Researcher: The target is a chemotaxis protein from Rhodocyclales, possibly one domain of it.

Target sequence: MQNELNGLSALSAAAWEIEAHVSNVERLGAGLGALAALLQASDEEMTMGHSDIPVLHGVGCLVEALGLRIRAHGAQIGDHAHQIRVMSNAGTQS

Starting minibinder: MSKKDKKLKKIAKKLKAKFKAIVDEFDEAKRVIEKILKENFADEEEPNELVEALIEALNAVGDALEKNESLLDAIVDALDKQDKKKK

Folding the sequences together gives this model.
């Protein structure tokens, strides 16, 4: 049996799964960015009787930064997983 | 082939290190955000819909990151098994 081909096939499958899940992480990061915009725009309609506007705006800024970092890291992870998949498939072209 | 396997292992370890950094950063940011939300909204008479949506989104991102971390561990383990069989 060709253990290297089986190992490369398992590696390619795992890398493919990571590429699929990273796409979901990137979309969730974009969703955090959309929520951040709503939080930053949130005002007196949502905070009647409380001075919560600076808190929601501040949390929005944190969520915006987090969303951007999640998308950036996701893209980097996706690039590396794609590279692994391509290298693994070069040995086992279907 | 051995050189190809070593390059794959190096890339996979870089990927694991990058993913751990994301997980650590996300966990810390989530903790800070949740603390702020708890301090300012935990005893509110009416739920804030944006706050609830944010909590749900943070949980969803955390779950997705956990799944990817498990898959990455499998990649590194498969590469380590290849090295041992060659020896």
């Amino acid at each position: 049996m060709q253990n290297e081909l089986n190992g490369l096939s398992a590696l390619s499958a795992a890398a493919w799964e990571i590429e699929a899940h990273v796409s979901n992480v990137e979309r969730l990061g974009a969703g955090l960015g959309a929520l951040a915009a709503l939080l930053q725009a949130s005002d007196e309609e949502m905070t009647m009787g409380h001075s919560d506007i600076p808190v929601l705006h501040g949390v929005g800024c944190l969520v915006e930064a987090l969303g951007l970092r999640i998308r950036a890291h996701g893209a980097q992870i996706g690039d590396h997983a794609h590279q692994i998949r391509v290298m693994s498939n070069a040995g086992t072209q279907s | 082939m051995s050189k190809k396997d070593k390059k794959l292992k190096k890339i996979a370890k870089k990927l694991k290190a990058k993913f751990k950094a994301i997980v650590d950063e996300f966990d810390e940011a989530k903790r800070v955000i949740e603390k702020i939300l708890k301090e300012n909204f935990a005893d509110e008479e009416e739920p804030n819909e944006l706050v609830e949506a944010l909590i749900e989104a943070l949980n969803a991102v955390g779950d997705a990151l956990e799944k990817n971390e498990s898959l990455l561990d499998a990649i590194v383990d498969a590469l380590d098994k290849q090295d041992k069989k060659k020896k």

All structures and changes in binding discussed here are predicted, not measured.

I only have budget for mutants predicted to improve binding. Does Ile22Phe/Glu25Asp in the binder qualify?

Modeller: It qualifies; predicted binding rises sharply, and this becomes the running best. The starting design has no reliable docked position. Now, on the binder's first helix, Phe22 nestles against the target's Val25, Ile70, His73 and Ile77, while Asp25 forms a salt bridge with target Arg69 and a hydrogen bond to His73. An aromatic ring on a largely hydrophobic patch, beside a charge pair, plausibly anchors the helix, though the credit can't be divided.

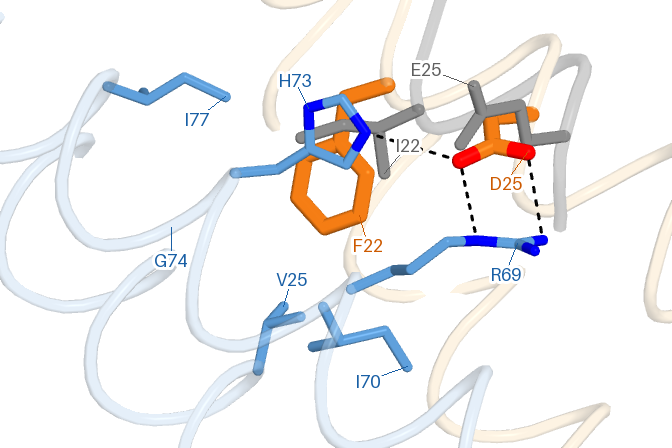
Ile22Phe/Glu25Asp near target Val25, Arg69, Ile70, His73 and Ile77, with old side chains gray, new ones orange and target residues blue. In every panel, a dashed line is a polar contact in that particular model; the text goes by what most predictions agree on, which may be fewer bonds.

Researcher: Would Ala29Ser be a predicted gain or a loss?

Modeller: A gain, and it joins the running best. Ala29, a turn beyond Asp25 on the binder, rests against target Leu66. Serine keeps that contact and hydrogen-bonds to target Arg69, so the benefit probably comes from adding a hydroxyl with little extra bulk.

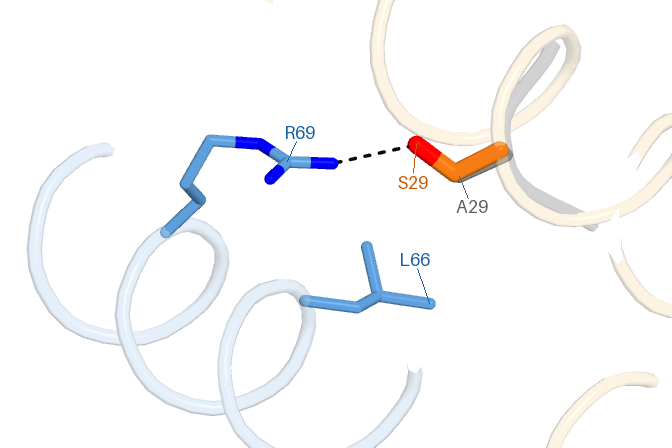
Ala29Ser beside target Leu66 and Arg69.

Researcher: Up, down or flat: how does Lys18Asp/Leu79Gln affect modelled binding?

Modeller: Flat, so the running best stands. On the first helix, Lys18 lies against target His80, whereas aspartate hydrogen-bonds to His80 and Gln76 and touches Ile77. On the second, Gln79 meets target Leu11 as leucine does. Binder Phe19 gains target Ile18, but binder Ile11 loses target Met87, and binder Leu15 loses His80 and Ala81. These changes may cancel out.

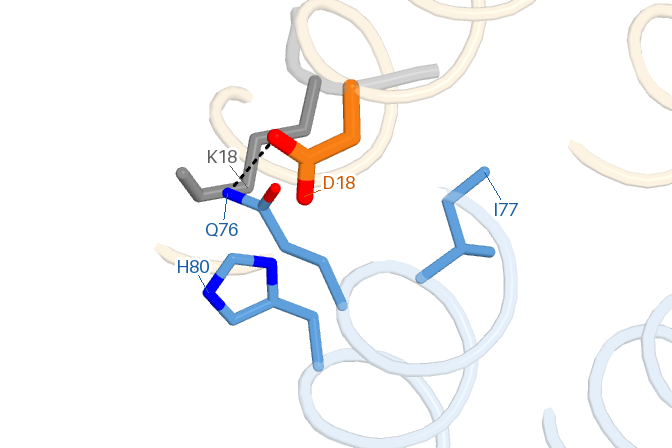
Lys18Asp beside target Gln76, Ile77 and His80.

Researcher: Is Asp25Lys/Ile36Lys/Ala53Gln/Leu54Ile expected to do anything to binding?

Modeller: Yes, it weakens predicted binding greatly and is dropped. The mutant has no dependable placement on the target. In the running best, Asp25 pairs with target Arg69, Ile36 and Leu54 cover target Val59 and Val63, and Ala53 grazes target Leu35. Lys25 would put like charges together, and Lys36 would bring charge to a hydrophobic contact. Both are plausible causes, but neither is isolated.

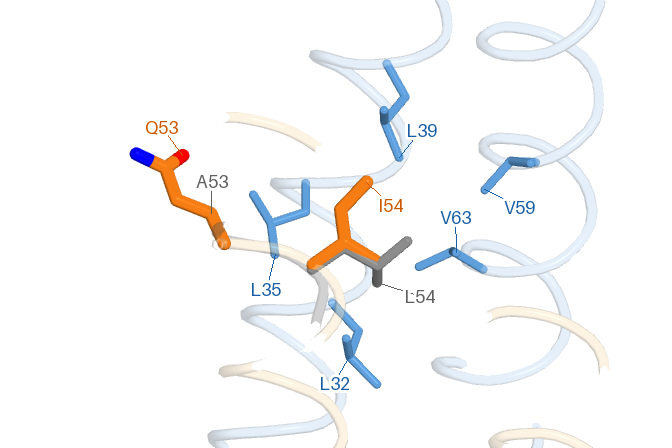
Leu54Ile and Ala53Gln, with the mutant laid onto the earlier pose, near target Leu32, Leu35, Leu39, Val59 and Val63.

Researcher: Does Leu72Phe/Gln82Asn qualify as a predicted improvement?

Modeller: It doesn't; binding is modelled as about level, and the running best stays. Both sit on the binder's second helix. Phe72 keeps leucine's contact with target Ile18 and also reaches Ile77. Gln82 brushes target Gly7 and Leu8, and the shorter asparagine only Gly7. Binder Asn68 gains a hydrogen bond to target His21, yet the added contacts bring no clear benefit.

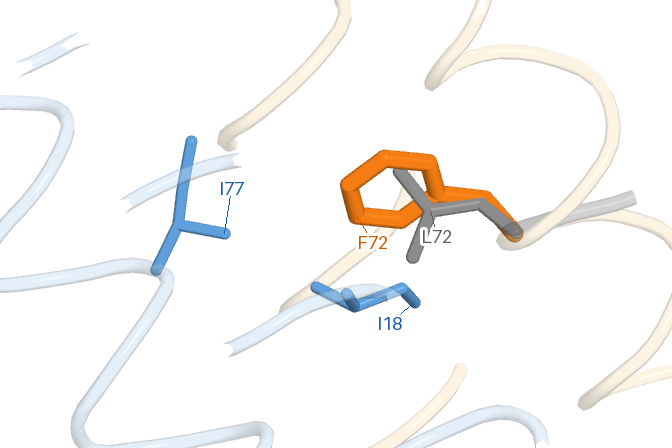
Leu72Phe beside target Ile18 and Ile77.

Researcher: Would Lys4Asp/Leu54Phe/Leu79Lys/Gln82Tyr be a gain or a loss?

Modeller: A large predicted loss, so none is kept. No trustworthy binding arrangement remains. In the running best, Lys4 lies along target Met87 and hydrogen-bonds to its backbone, Leu54 meets target Val63, Leu79 meets target Leu11, and Gln82 is peripheral. Aspartate can't normally donate that hydrogen bond, phenylalanine may crowd its site, and lysine puts charge beside a leucine. Any of these might contribute.

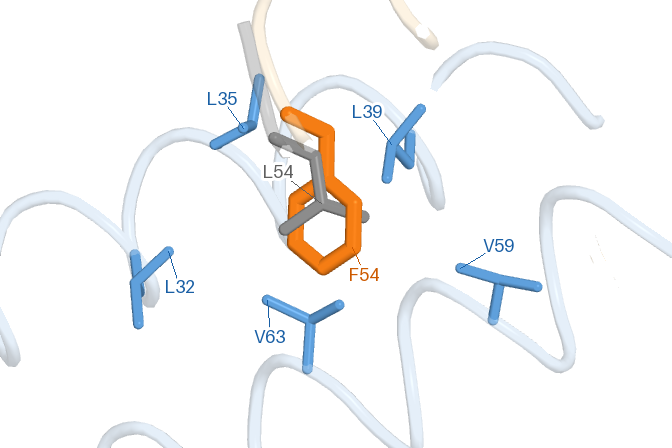
Leu54Phe near target Leu32, Leu35, Leu39, Val59 and Val63.

Researcher: Up, down or flat for Leu8Asn/Ile11Val?

Modeller: Far down in the prediction, and it is set aside. Early in the binder's first helix, Leu8 contacts the target's Leu11, Ile84 and Met87, but asparagine retains only Met87. Binder Ile11 lies against target His80, Ile84 and Met87, while valine here finds no lasting partner. Binder Lys4 also lets go of Met87. Making one residue polar while shortening its neighbour seems to loosen this hydrophobic cluster.

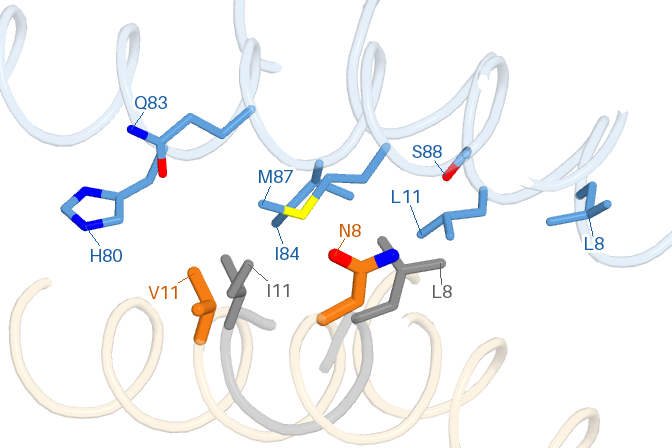
Leu8Asn/Ile11Val near target Leu8, Leu11, His80, Ile84 and Met87.

Researcher: Does Ala78Asp do anything to predicted binding?

Modeller: Yes, it weakens it, so alanine stays. Ala78, on the binder's second helix, has no consistent target contact, and aspartate merely skims target Gly7. The contacts explain little. Aspartate favors helices less than alanine does, and may be costly near a nonpolar surface.

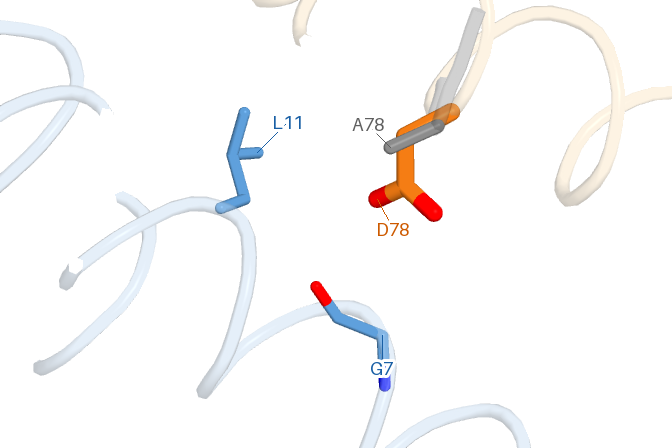
Ala78Asp near target Gly7 and Leu11.

Researcher: Does Phe22Ile/Glu44Pro earn a place in the budget?

Modeller: It doesn't; expected binding falls steeply, and the running best is unchanged. Ile22 keeps the target's His73 and Ile77 but misses Val25 and Ile70, which phenylalanine reaches. In the binder's loop, proline removes Glu44's hydrogen bond to target Ser51. Binder Lys4 and Ile11 lose contacts too. This fits the ring being an anchor, although the loop substitution may share responsibility.

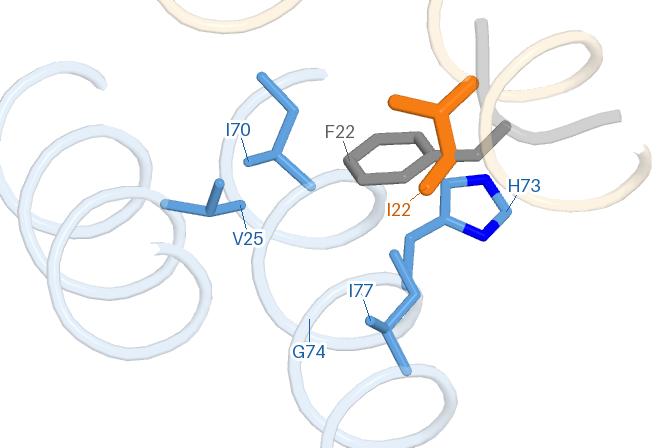
Phe22Ile among target Val25, Ile70, His73 and Ile77.

Researcher: Would Lys18Asp by itself be a gain or a loss?

Modeller: A predicted loss, so it isn't adopted. The binder trades lysine's contact with target His80 for hydrogen bonds to Gln76 and His80, this time without touching Ile77. The contacts don't account for the decline, and new hydrogen bonds evidently don't guarantee a better prediction.

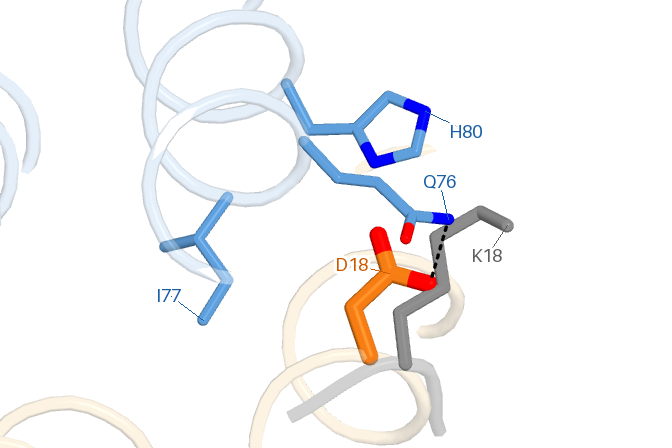
Lys18Asp near target Gln76, Ile77 and His80.

Researcher: Is Ile11Thr/Asn48Pro up, down or flat?

Modeller: Flat as modelled, leaving the running best in place. Threonine, branched like isoleucine, preserves the contacts with target His80, Ile84 and Met87, although binder Lys4 no longer leans on Met87. In the binder's loop, proline gives up Asn48's faint contacts with target Thr47, Ser51 and Leu56. Position 11 apparently can accept a smaller side chain, at least with binder Leu8 present.

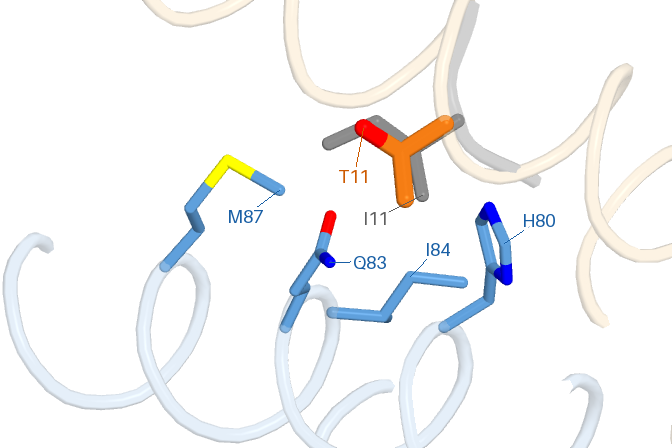
Ile11Thr beside target His80, Gln83, Ile84 and Met87.

Researcher: Does Lys85Ala do anything at all?

Modeller: Not really; it is predicted to be neutral and isn't carried forward. Near the end of the binder's second helix, neither lysine nor alanine steadily engages the target, so there is probably little to lose.

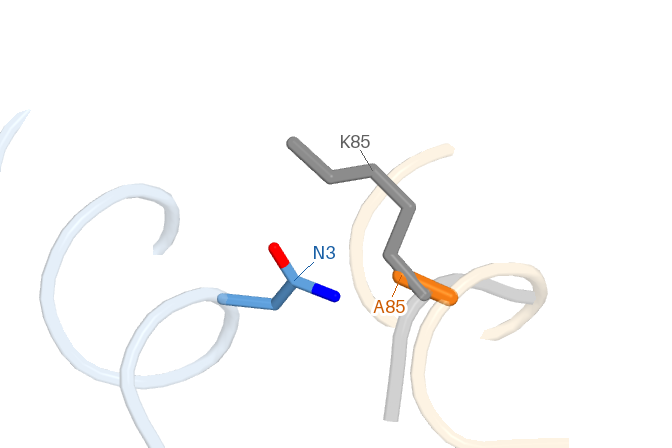
Lys85Ala near target Asn3.

Researcher: Does Lys4Leu/Ile11Val/Ala12Val/Lys18Asp qualify for the budget?

Modeller: It qualifies; predicted binding goes up, and the whole set enters the running best. Along the binder's first helix, Leu4 gives up lysine's backbone hydrogen bond but lies against target Leu8 as well as Met87. Val11 retains target His80, Ile84 and Met87, and Val12 settles against Ile84, which alanine only grazes. Asp18 hydrogen-bonds to target Gln76 and His80 and touches Ile77.

Elsewhere, binder Phe19 gains target Ile18 and binder Asn68 bonds to target His21, while binder Leu15, Ala60 and Leu72 lose contacts. Fuller hydrophobic coverage around target Ile84 and Met87 may explain the gain, but no substitution can claim it individually. Val11 and Asp18 both appear in earlier mutants with weaker predictions, so context seems to matter.

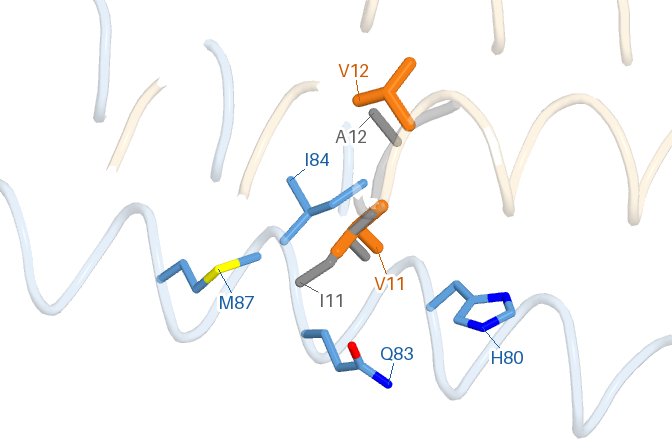
Ile11Val and Ala12Val beside target His80, Gln83, Ile84 and Met87.

Researcher: Would Leu15Ala/Phe41Trp/Leu50Trp/Gln82Leu be a gain or a loss?

Modeller: A heavy predicted loss, and it is discarded. Ala15 touches target His80 in place of leucine's Ile77. Flanking the binder's loop, Trp41 keeps target Val55 and Leu56 but loses Ser51, and Trp50 keeps target Leu39 while exchanging Leu38 for Leu56. Leu82 adds target Glu4 and Gly7 to glutamine's Leu8. Binder Asp18, Phe19 and Phe22 all shed contacts, suggesting that a cavity at 15 or the bulky tryptophans disturb the first helix's fit.

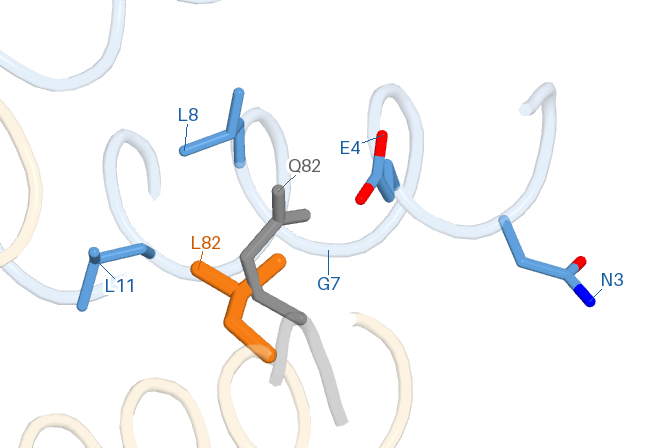
Gln82Leu near target Asn3, Glu4, Gly7, Leu8 and Leu11.

Researcher: Up, down or flat for Phe19Leu/Phe22Leu/Ile33Met/Leu65Tyr?

Modeller: Predicted binding is sharply down, so the running best holds. The mutant can't be placed on the target with confidence. It removes the ring of Phe19, which spans target Ile18 and Ile77, and that of Phe22, which spans target Val25, Ile70, His73 and Ile77. It also alters binder Ile33, against target Leu62, and binder Leu65, against target Val25. Leucines may underfill the aromatic sites, or tyrosine may crowd them.

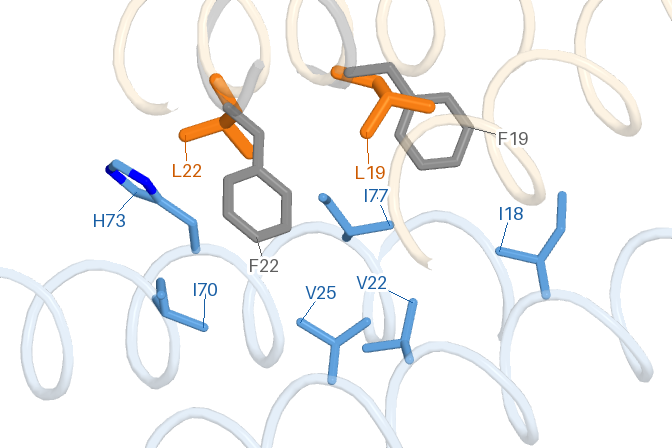
Phe22Leu and Phe19Leu near target Ile18, Val22, Val25, Ile70, His73 and Ile77.

Researcher: Does Ala78Asp do anything to the present running best?

Modeller: Yes, it weakens predicted binding and is left out. In this background, Ala78 sits against target Ala10 and Leu11, whereas aspartate holds no stable contact. Binder Leu79 loses that Leu11, binder Ile75 shifts from target Ala15 to Leu11, and binder Asn68 loses its hydrogen bond to target His21. Both results with this substitution suggest that aspartate suits this part of the helix poorly.

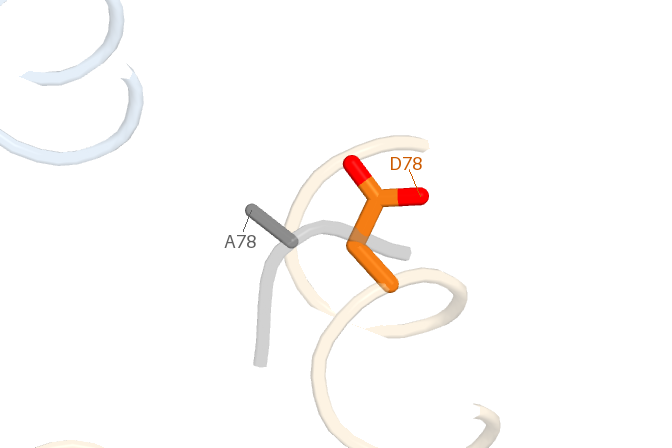
Ala78Asp, with the old binder laid onto the new pose and no target residue close enough to draw.

Researcher: Which design is best overall?

Modeller: The one carrying Lys4Leu/Ile11Val/Ala12Val/Lys18Asp/Ile22Phe/Glu25Asp/Ala29Ser. It is predicted to bind far better than the start, with a confidently modelled interface.

Final sequence: MSKLDKKLKKVVKKLKADFKAFVDDFDESKRVIEKILKENFADEEEPNELVEALIEALNAVGDALEKNESLLDAIVDALDKQDKKKK

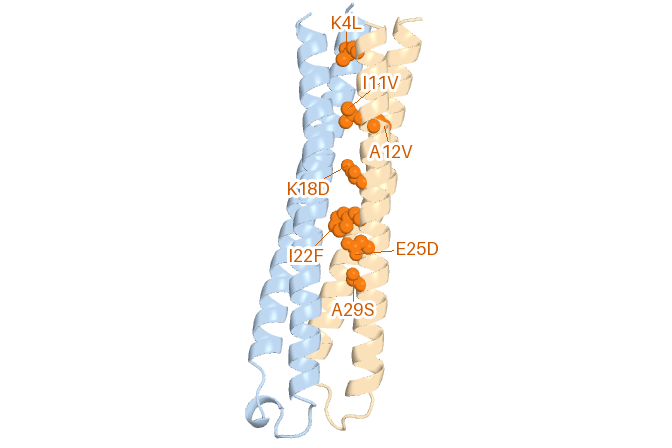
The whole final complex, with the target pale blue, the binder pale orange and side chains that differ from the start as orange spheres.

Researcher: What does this target want from a binder?

Modeller: The predictions favor a long hydrophobic face with a few well-placed polar groups. At its centre, they favor phenylalanine at binder position 22, aspartate at 25 for target Arg69 and His73, and serine at 29 for that same arginine. Binder Leu4, Leu8, Val11 and Val12 supply aliphatic cover around target Ile84 and Met87, with Leu15 and Phe19 against target Ile77. Binder Ile36, Phe41, Leu50, Leu54 and Leu79 extend the nonpolar contact, and alanine suits position 78. Much of this rests on grouped substitutions, so individual preferences remain tentative.

The predictions argue against aspartate at 78, and against aspartate at 18 as a lone change. They also disfavor combinations that shrink Phe22, reverse the charge at 25, make Leu8 polar, or put lysines or bulkier rings at the hydrophobic contacts around positions 36 to 54.